Researcher: Which surface of the target, a bacterial Xaa-Pro dipeptidase, does this 70-residue minibinder cover?

Target: MTAVTARLPEQFADLEPFARIWSLETGQQRWEQRLRSTMAELQAFYDAVFPRAEAILEYLDPLPLDDLPDQAINLMRLLYSLSIVSMATDLFKQPKTPDSGATYLDWVIEPFP

Starting binder: GKRKYSKKEINDLLFESEDLQMIADIGKISDVKKYKRFRKRVKKALDAGVESRILWLAYRLFKLVLKNYN

Structure prediction before any mutation:
Amino acid sequence: MTAVTARLPEQFADLEPFARIWSLETGQQRWEQRLRSTMAELQAFYDAVFPRAEAILEYLDPLPLDDLPDQAINLMRLLYSLSIVSMATDLFKQPKTPDSGATYLDWVIEPFP
Amino acid sequence: GKRKYSKKEINDLLFESEDLQMIADIGKISDVKKYKRFRKRVKKALDAGVESRILWLAYRLFKLVLKNYN
Repeated sequence: MTAVTARLPEQFADLEPFARIWSLETGQQRWEQRLRSTMAELQAFYDAVFPRAEAILEYLDPLPLDDLPDQAINLMRLLYSLSIVSMATDLFKQPKTPDSGATYLDWVIEPFP
Repeated sequence: GKRKYSKKEINDLLFESEDLQMIADIGKISDVKKYKRFRKRVKKALDAGVESRILWLAYRLFKLVLKNYN
């Protein structure tokens, strides 16, 4: 039996390498990870995780958000990263938000989880 | 749909305001009225046949998160 702490449920074990990088606790951490990533790294993350997004959401849909197990929290965080990475890959075509009022973010509230 | 949003209009929806930053970071739930207004705009775009993967993901994440705010 493995002693390694799995971040994700077994159904999503193939995404574990991405969760170690991207399933980060805070929005600031996820934003900073995007900024220090190359476009190739961002594209690889997007290409691996986005096709699984519907299955991840279906896994999360029946769970009570005020009582999530750690692996479900890590899935939520993975999706949060996917949302900001998708803007870089599909919209900006660069890691940094273009100069249009969003190049510096003040975080107001951290998402639940 | 009857009307499709241009790439520029989608970009403006998703990027050019504090509302659009909430798609990229679900944690900016600082103004419930802006949040609900933004969700309505995203749904309107989806109903008009805009099939951007970004809009779909934002809508699904907002629906998931908002279960606790209904």

Modeller: A mostly helical one. The binder's third helix lies across target Phe50, Leu57, Leu60, Leu79 and Leu82, with salt bridges to target Asp61 and Asp90, while its first helix meets target Met87 and Leu91. Every structure and outcome here is computed from modelled complexes, not measured.

Researcher: Binder Leu57 rests against target Leu82 and Ser83, and binder Lys67 hydrogen-bonds to the backbone of target Asp61. What is the net effect of L57Y with K67R?

Modeller: A net loss in predicted binding, so the starting design remains the incumbent, the best so far. The candidate cannot be placed reliably on the target. Tyrosine may be too bulky, but the two substitutions cannot be judged separately.

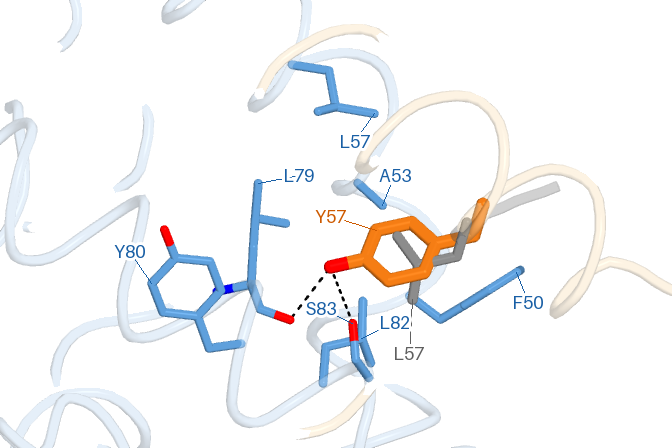
L57Y, with the old side chain in gray, the new in orange, and target residues including Leu82 and Ser83 in blue. Only one of the repeated predictions is pictured each time, with dashes for its possible hydrogen bonds; a bond that most other predictions lack is treated as absent in the text.

Researcher: Binder Ile54 touches target Ser86, Met87, Asp90 and Leu91. Should I54V be avoided when paired with K67L, which replaces that backbone-bonding lysine?

Modeller: Not necessarily; the pair is predicted to be neutral, and the incumbent stays. The binder shifts, its smaller valine loses target Met87, and its new leucine finds no lasting partner. The lost contacts appear dispensable, or the shift compensates.

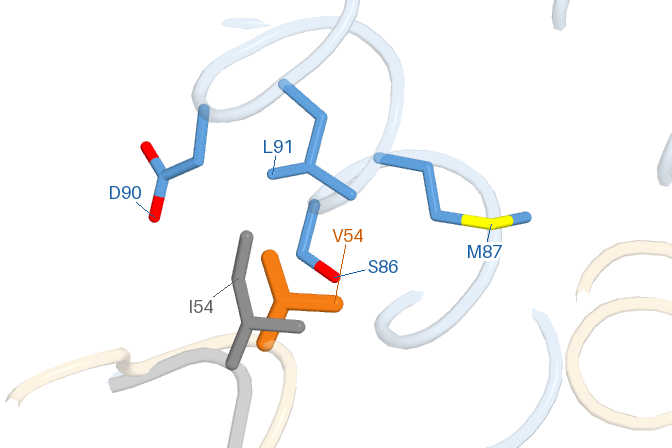
I54V beside target Ser86, Met87, Asp90 and Leu91.

Researcher: Binder Ser30, in a loop, grazes target Ile109, and binder Leu61, in the third helix, meets target Leu79. Gain, loss or no change from S30M with L61T?

Modeller: A predicted loss, with no dependable binding arrangement. Small, polar threonine may cover target Leu79 poorly, though the methionine could also contribute.

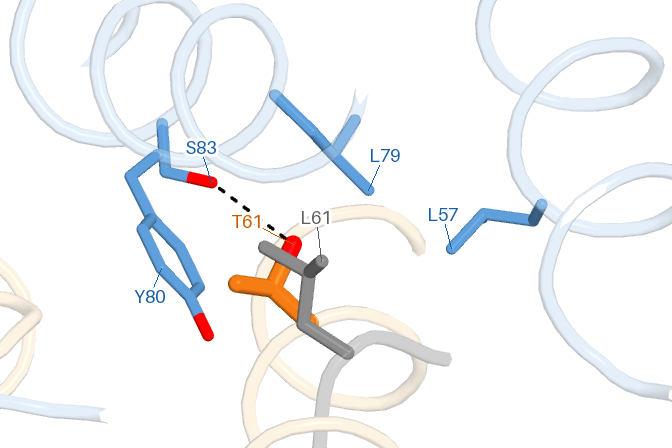
L61T near target Leu57, Leu79, Tyr80 and Ser83.

Researcher: Binder Arg60 lies along target Leu57 and forms a salt bridge with target Asp61. Rate R60V as positive, negative or null for affinity.

Modeller: Negative, most likely, according to the prediction. The new contacts are uncertain, but valine has neither arginine's reach nor its charge, so it probably forfeits the pairing with that aspartate.

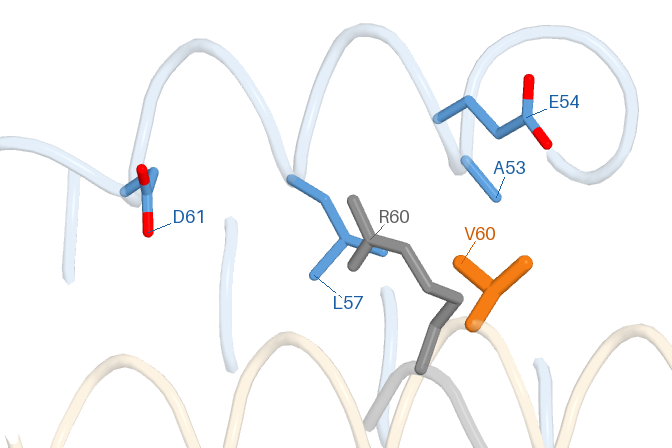
R60V with target Ala53, Glu54, Leu57 and Asp61.

Researcher: One helical turn along, binder Leu64 contacts target Leu60 and Asp61. Is the L64A candidate going to bind worse?

Modeller: Yes, it is expected to. Its position on the target is unresolved; trimming leucine to a methyl group plausibly leaves a hydrophobic patch uncovered.

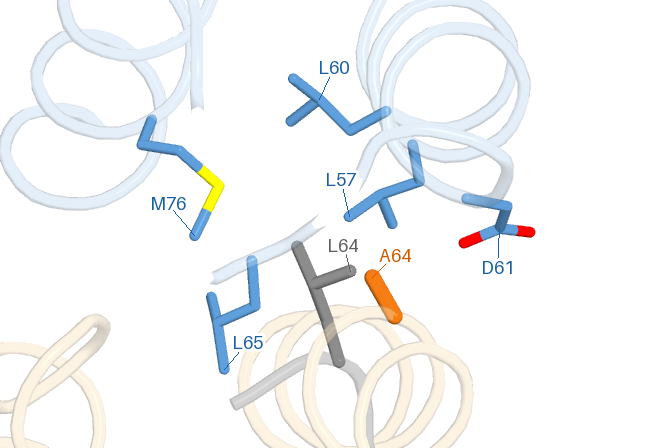
L64A near target Leu60, Asp61 and Met76.

Researcher: Return to binder Leu57, against target Leu82 and Ser83. Assess whether L57K damages binding.

Modeller: It does; modelled binding suffers, and no trustworthy complex emerges. Burying a charge beside target Leu82 would likely cost hydration without supplying a partner.

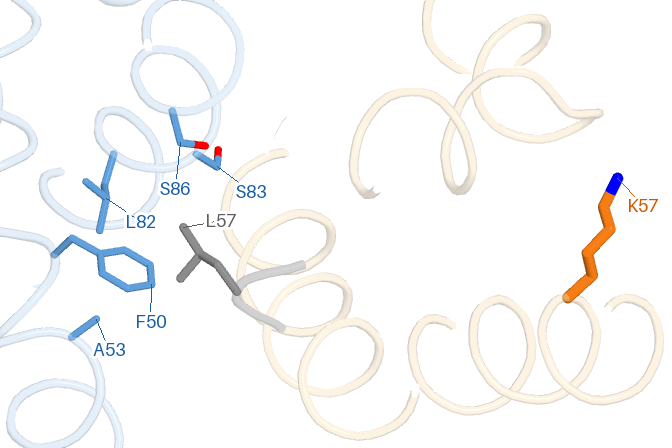
L57K laid onto the incumbent's pose, near target Phe50, Leu82 and Ser83.

Researcher: What is the net effect of the opposite charge, L57E, at that same contact?

Modeller: A net loss in computed binding, again without a reliable placement. Since both charges fare badly, the site seems to prefer a nonpolar side chain.

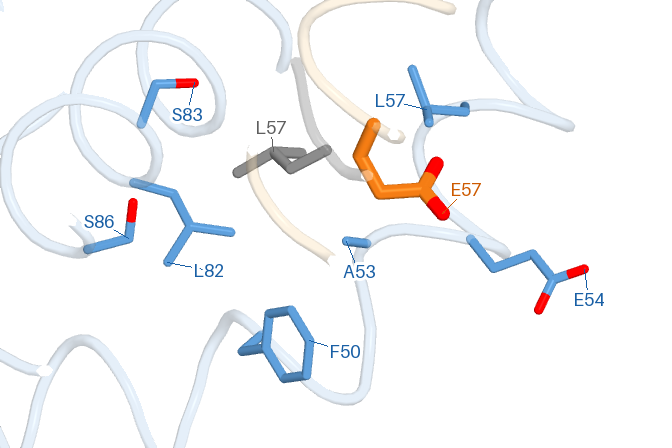
L57E among target Phe50, Glu54, Leu82 and Ser83.

Researcher: Binder Ser30 only brushes target Ile109. Should S30A be avoided?

Modeller: Not necessarily; it is neutral in the prediction and is not kept. The serine hydroxyl seems to add little, although this candidate's docking is too uncertain to explain the result.

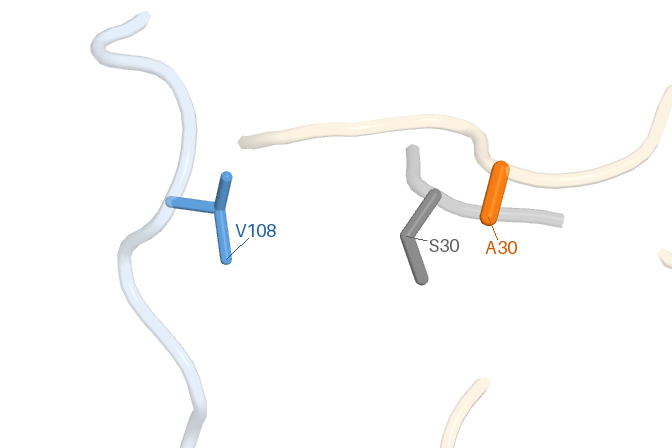
S30A beside target Val108.

Researcher: Binder Ala24, in the loop, skims target Tyr80, Ser83 and Ile84, while binder Trp56 covers target Phe50, Ala53 and Glu54. Gain, loss or no change from A24F with W56V?

Modeller: Loss, by the prediction, with no clear set of contacts. Valine may surrender tryptophan's broad surface, or phenylalanine may crowd the loop; either could be responsible.

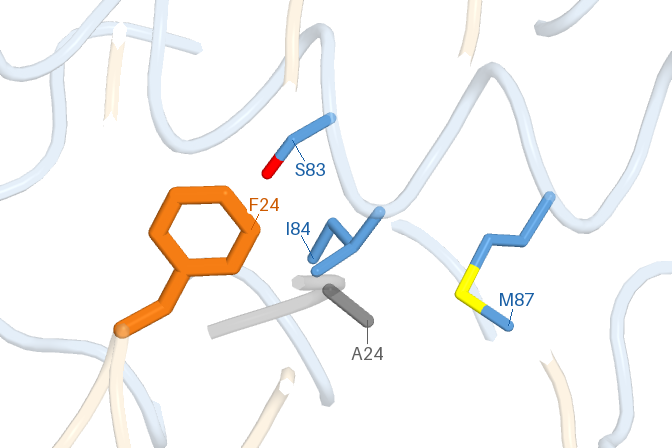
A24F laid onto the incumbent's pose, beside target Ser83, Ile84 and Met87.

Researcher: Binder Lys28, also in the loop, makes glancing contact with target Ile109. How would you rate K28L for affinity?

Modeller: Null, most likely, as modelled, so the starting design is still the incumbent. The placement is doubtful, leaving no firm sign that leucine finds a hydrophobic partner.

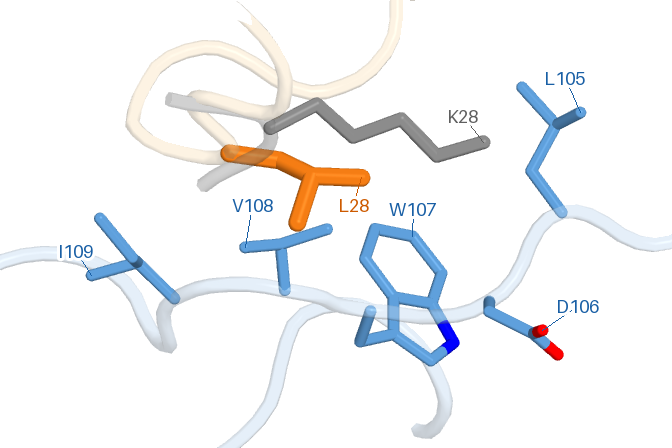
K28L alongside target Leu105 through Ile109.

Researcher: Binder Met22, in the first helix, has no persistent contact with the target. Is M22F going to bind worse?

Modeller: No, it is predicted to bind far better, and becomes the incumbent. The new ring settles against target Trp31 and the binder shifts. Binder Glu18 gains a salt bridge to target Arg34 and contacts with target Met87 and Phe92, while binder Arg53 loses its bridge to target Asp90. A rigid aromatic ring probably anchors this helix where flexible methionine does not.

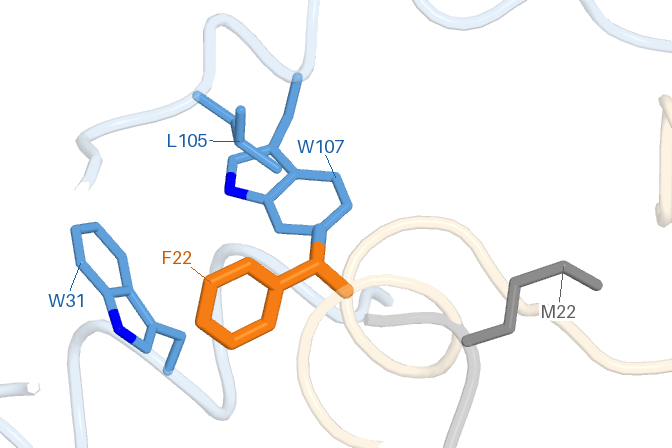
M22F, with the old binder laid onto the new pose, near target Trp31, Leu105 and Trp107.

Researcher: In that incumbent, binder Val65 in the third helix lightly contacts target Leu65, Met76 and Tyr80. Assess whether V65M damages binding.

Modeller: It does; predicted binding suffers greatly. Methionine presses on target Tyr80 and the binder moves, bringing its Leu20 to target Met87 and its Asn68 to target Leu65. However, binder Leu14, Phe15 and Glu18 lose their respective links to target Leu91, Phe92 and Arg34. The longer side chain may lever the first helix out of position.

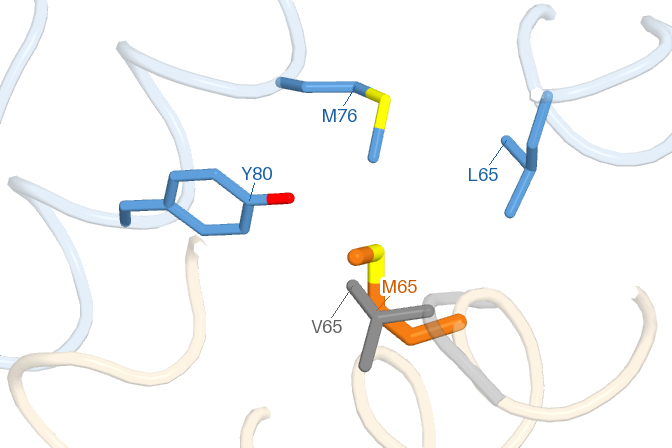
V65M with target Leu65, Met76 and Tyr80.

Researcher: Binder Leu57 still sits against target Leu82 and Ser83. What is the net effect of L57I?

Modeller: A large net loss in expected binding, and the candidate has no well-defined position. Isoleucine matches leucine's size but branches nearer the backbone, which suggests that shape matters here as well as hydrophobicity.

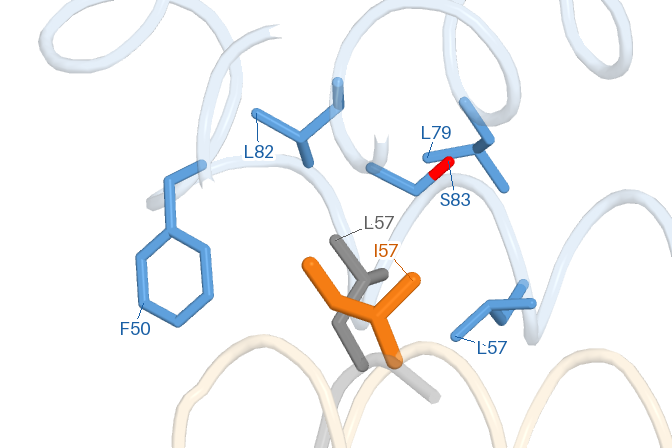
L57I among target Phe50, Leu79, Leu82 and Ser83.

Researcher: Binder Ile23, in the first helix, has no regular partner on the target. Should I23D be avoided?

Modeller: Not necessarily; it is computed to be neutral, and the incumbent stands. Aspartate finds no partner either, which may explain why such different chemistry is tolerated.

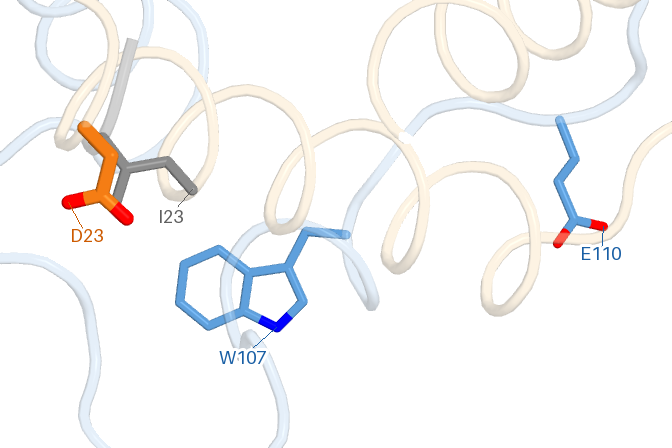
I23D with target Trp107 and Glu110.

Researcher: Binder Arg60 meets target Leu57 and Asp61, and binder Leu64 now touches target Leu57 and Leu60. Gain, loss or no change from R60P with L64K?

Modeller: A large predicted loss, with no credible docking. Proline removes the salt-bridging group and may distort the helix, while lysine brings charge to a hydrophobic patch. Their shares of the loss are unknown.

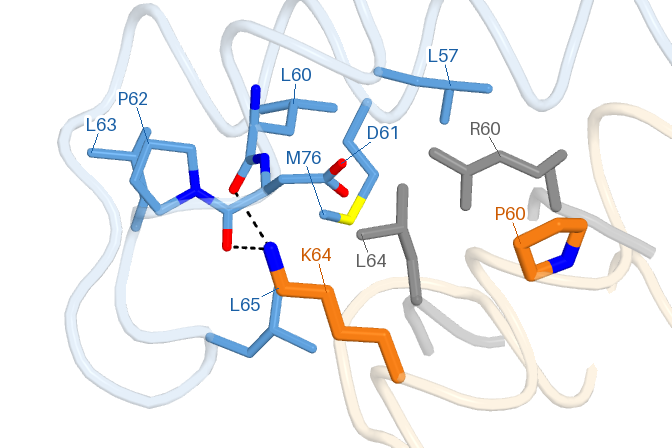
R60P and L64K near target Leu57, Leu60, Asp61 and Met76.

Researcher: Binder Glu18 pairs with target Arg34, touches target Met87 and Phe92, and hydrogen-bonds to target Thr97. Binder Gln21 hydrogen-bonds to target Ser83. Rate E18Q with Q21L for affinity.

Modeller: Positive, most likely, in the prediction, and both pass into the incumbent. Binder Gln18 takes over the bond to target Ser83 and still touches target Met87, which binder Leu14 now reaches too. Binder Leu21 only grazes target Tyr80 and Ser83. The helix may seat better despite losing the salt bridge, but neither substitution can take the credit alone.

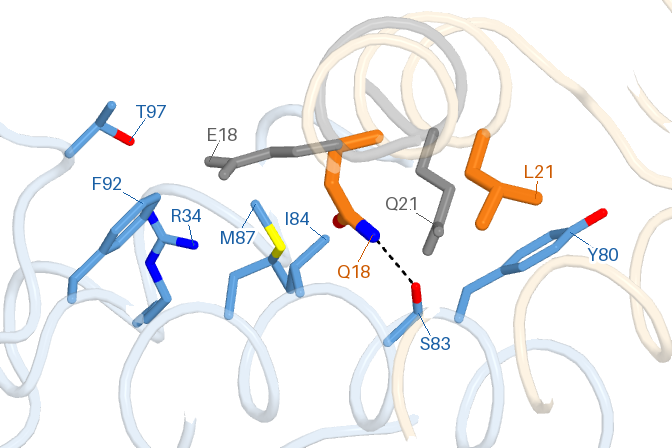
E18Q and Q21L with target Arg34, Tyr80, Ser83 and Met87.

Researcher: Binder Ile26, in the loop, rests on target Ile73 and Met76. Is I26M going to bind worse?

Modeller: No, about equally as modelled, and it is not carried forward. Methionine keeps only target Ile73, and binder Leu61 loses contact with target Tyr80. This edge seems to tolerate looser packing.

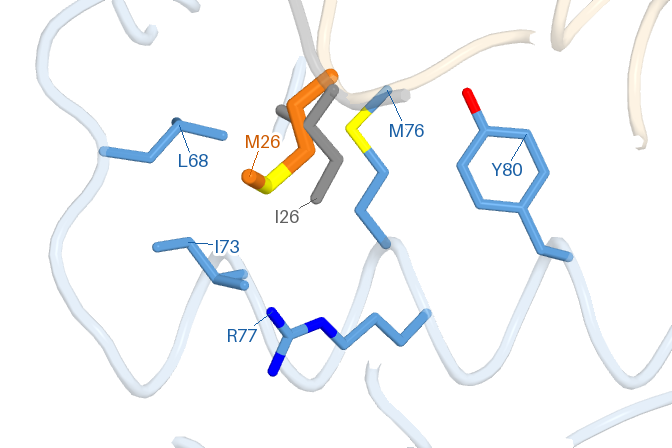
I26M near target Ile73, Met76 and Tyr80.

Researcher: Assess whether L57S damages binding, given the binder leucine's contacts with target Leu82 and Ser83.

Modeller: It does; computed binding suffers badly. Serine loses both contacts and scarcely reaches target Phe50, probably leaving a gap. As with the other replacements here, the site appears to want leucine's particular nonpolar shape.

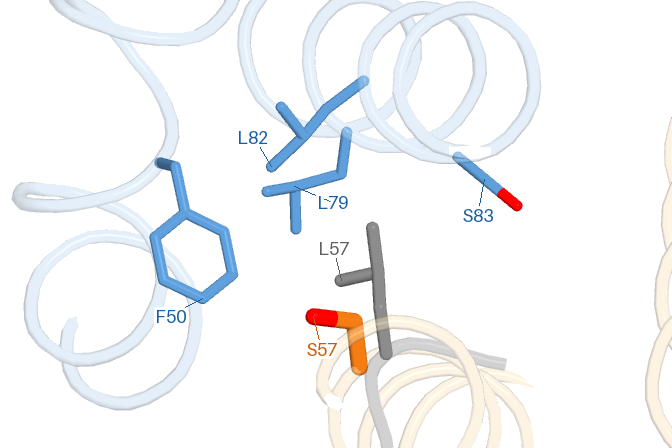
L57S with target Phe50, Leu79, Leu82 and Ser83.

Researcher: Binder Asp19, in the first helix, holds no stable contact with the target. What is the net effect of D19K?

Modeller: A net gain in predicted binding, making this candidate the incumbent. The lysine lies against target Phe112, as does binder Phe15, and binder Phe22 adds target Pro113. No new salt bridge appears, so lysine's long hydrocarbon stem may be what helps, though removing the negative charge could also matter.

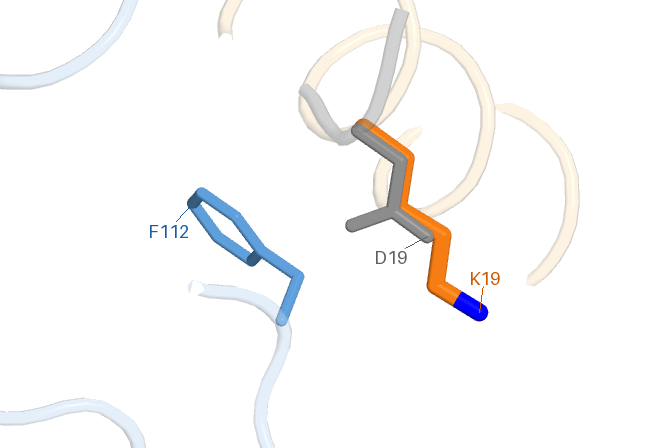
D19K beside target Phe112.

Researcher: Which design is best overall?

Modeller: The one carrying E18Q, D19K, Q21L and M22F, all in the first helix. It is predicted to bind far better than the start, with a confidently modelled interface.

Final binder: GKRKYSKKEINDLLFESQKLLFIADIGKISDVKKYKRFRKRVKKALDAGVESRILWLAYRLFKLVLKNYN

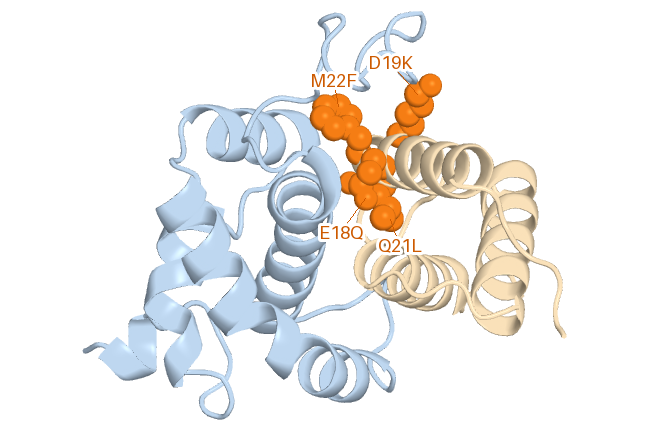
The final complex, with the target in pale blue, the binder in pale orange, and the E18Q, D19K, Q21L and M22F side chains as orange spheres.

Researcher: What does this target want from a binder?

Modeller: On the binder's first helix, the predictions favor an aromatic ring at position 22 against target Trp31, and lysine at 19 against target Phe112. They favor glutamine at 18, bonding to target Ser83, together with leucine at 21. Binder Leu14 and Phe15 cover target Met87 and Leu91, though no candidate varies them.

On the binder's third helix, they favor leucine at 57 against target Leu82 and Ser83, and a sizeable hydrophobic side chain at 64 against target Leu60. Binder position 60 suits arginine, whose salt bridge runs to target Glu54 in the final model. Binder Trp56 and Leu61 look worth keeping, on evidence from paired substitutions only.

The predictions argue against charge, a small polar group or altered branching at binder position 57, shortening the side chains at 60 or 64, and methionine at 65. The single substitutions at binder positions 23, 26, 28 and 30 leave expected binding about the same.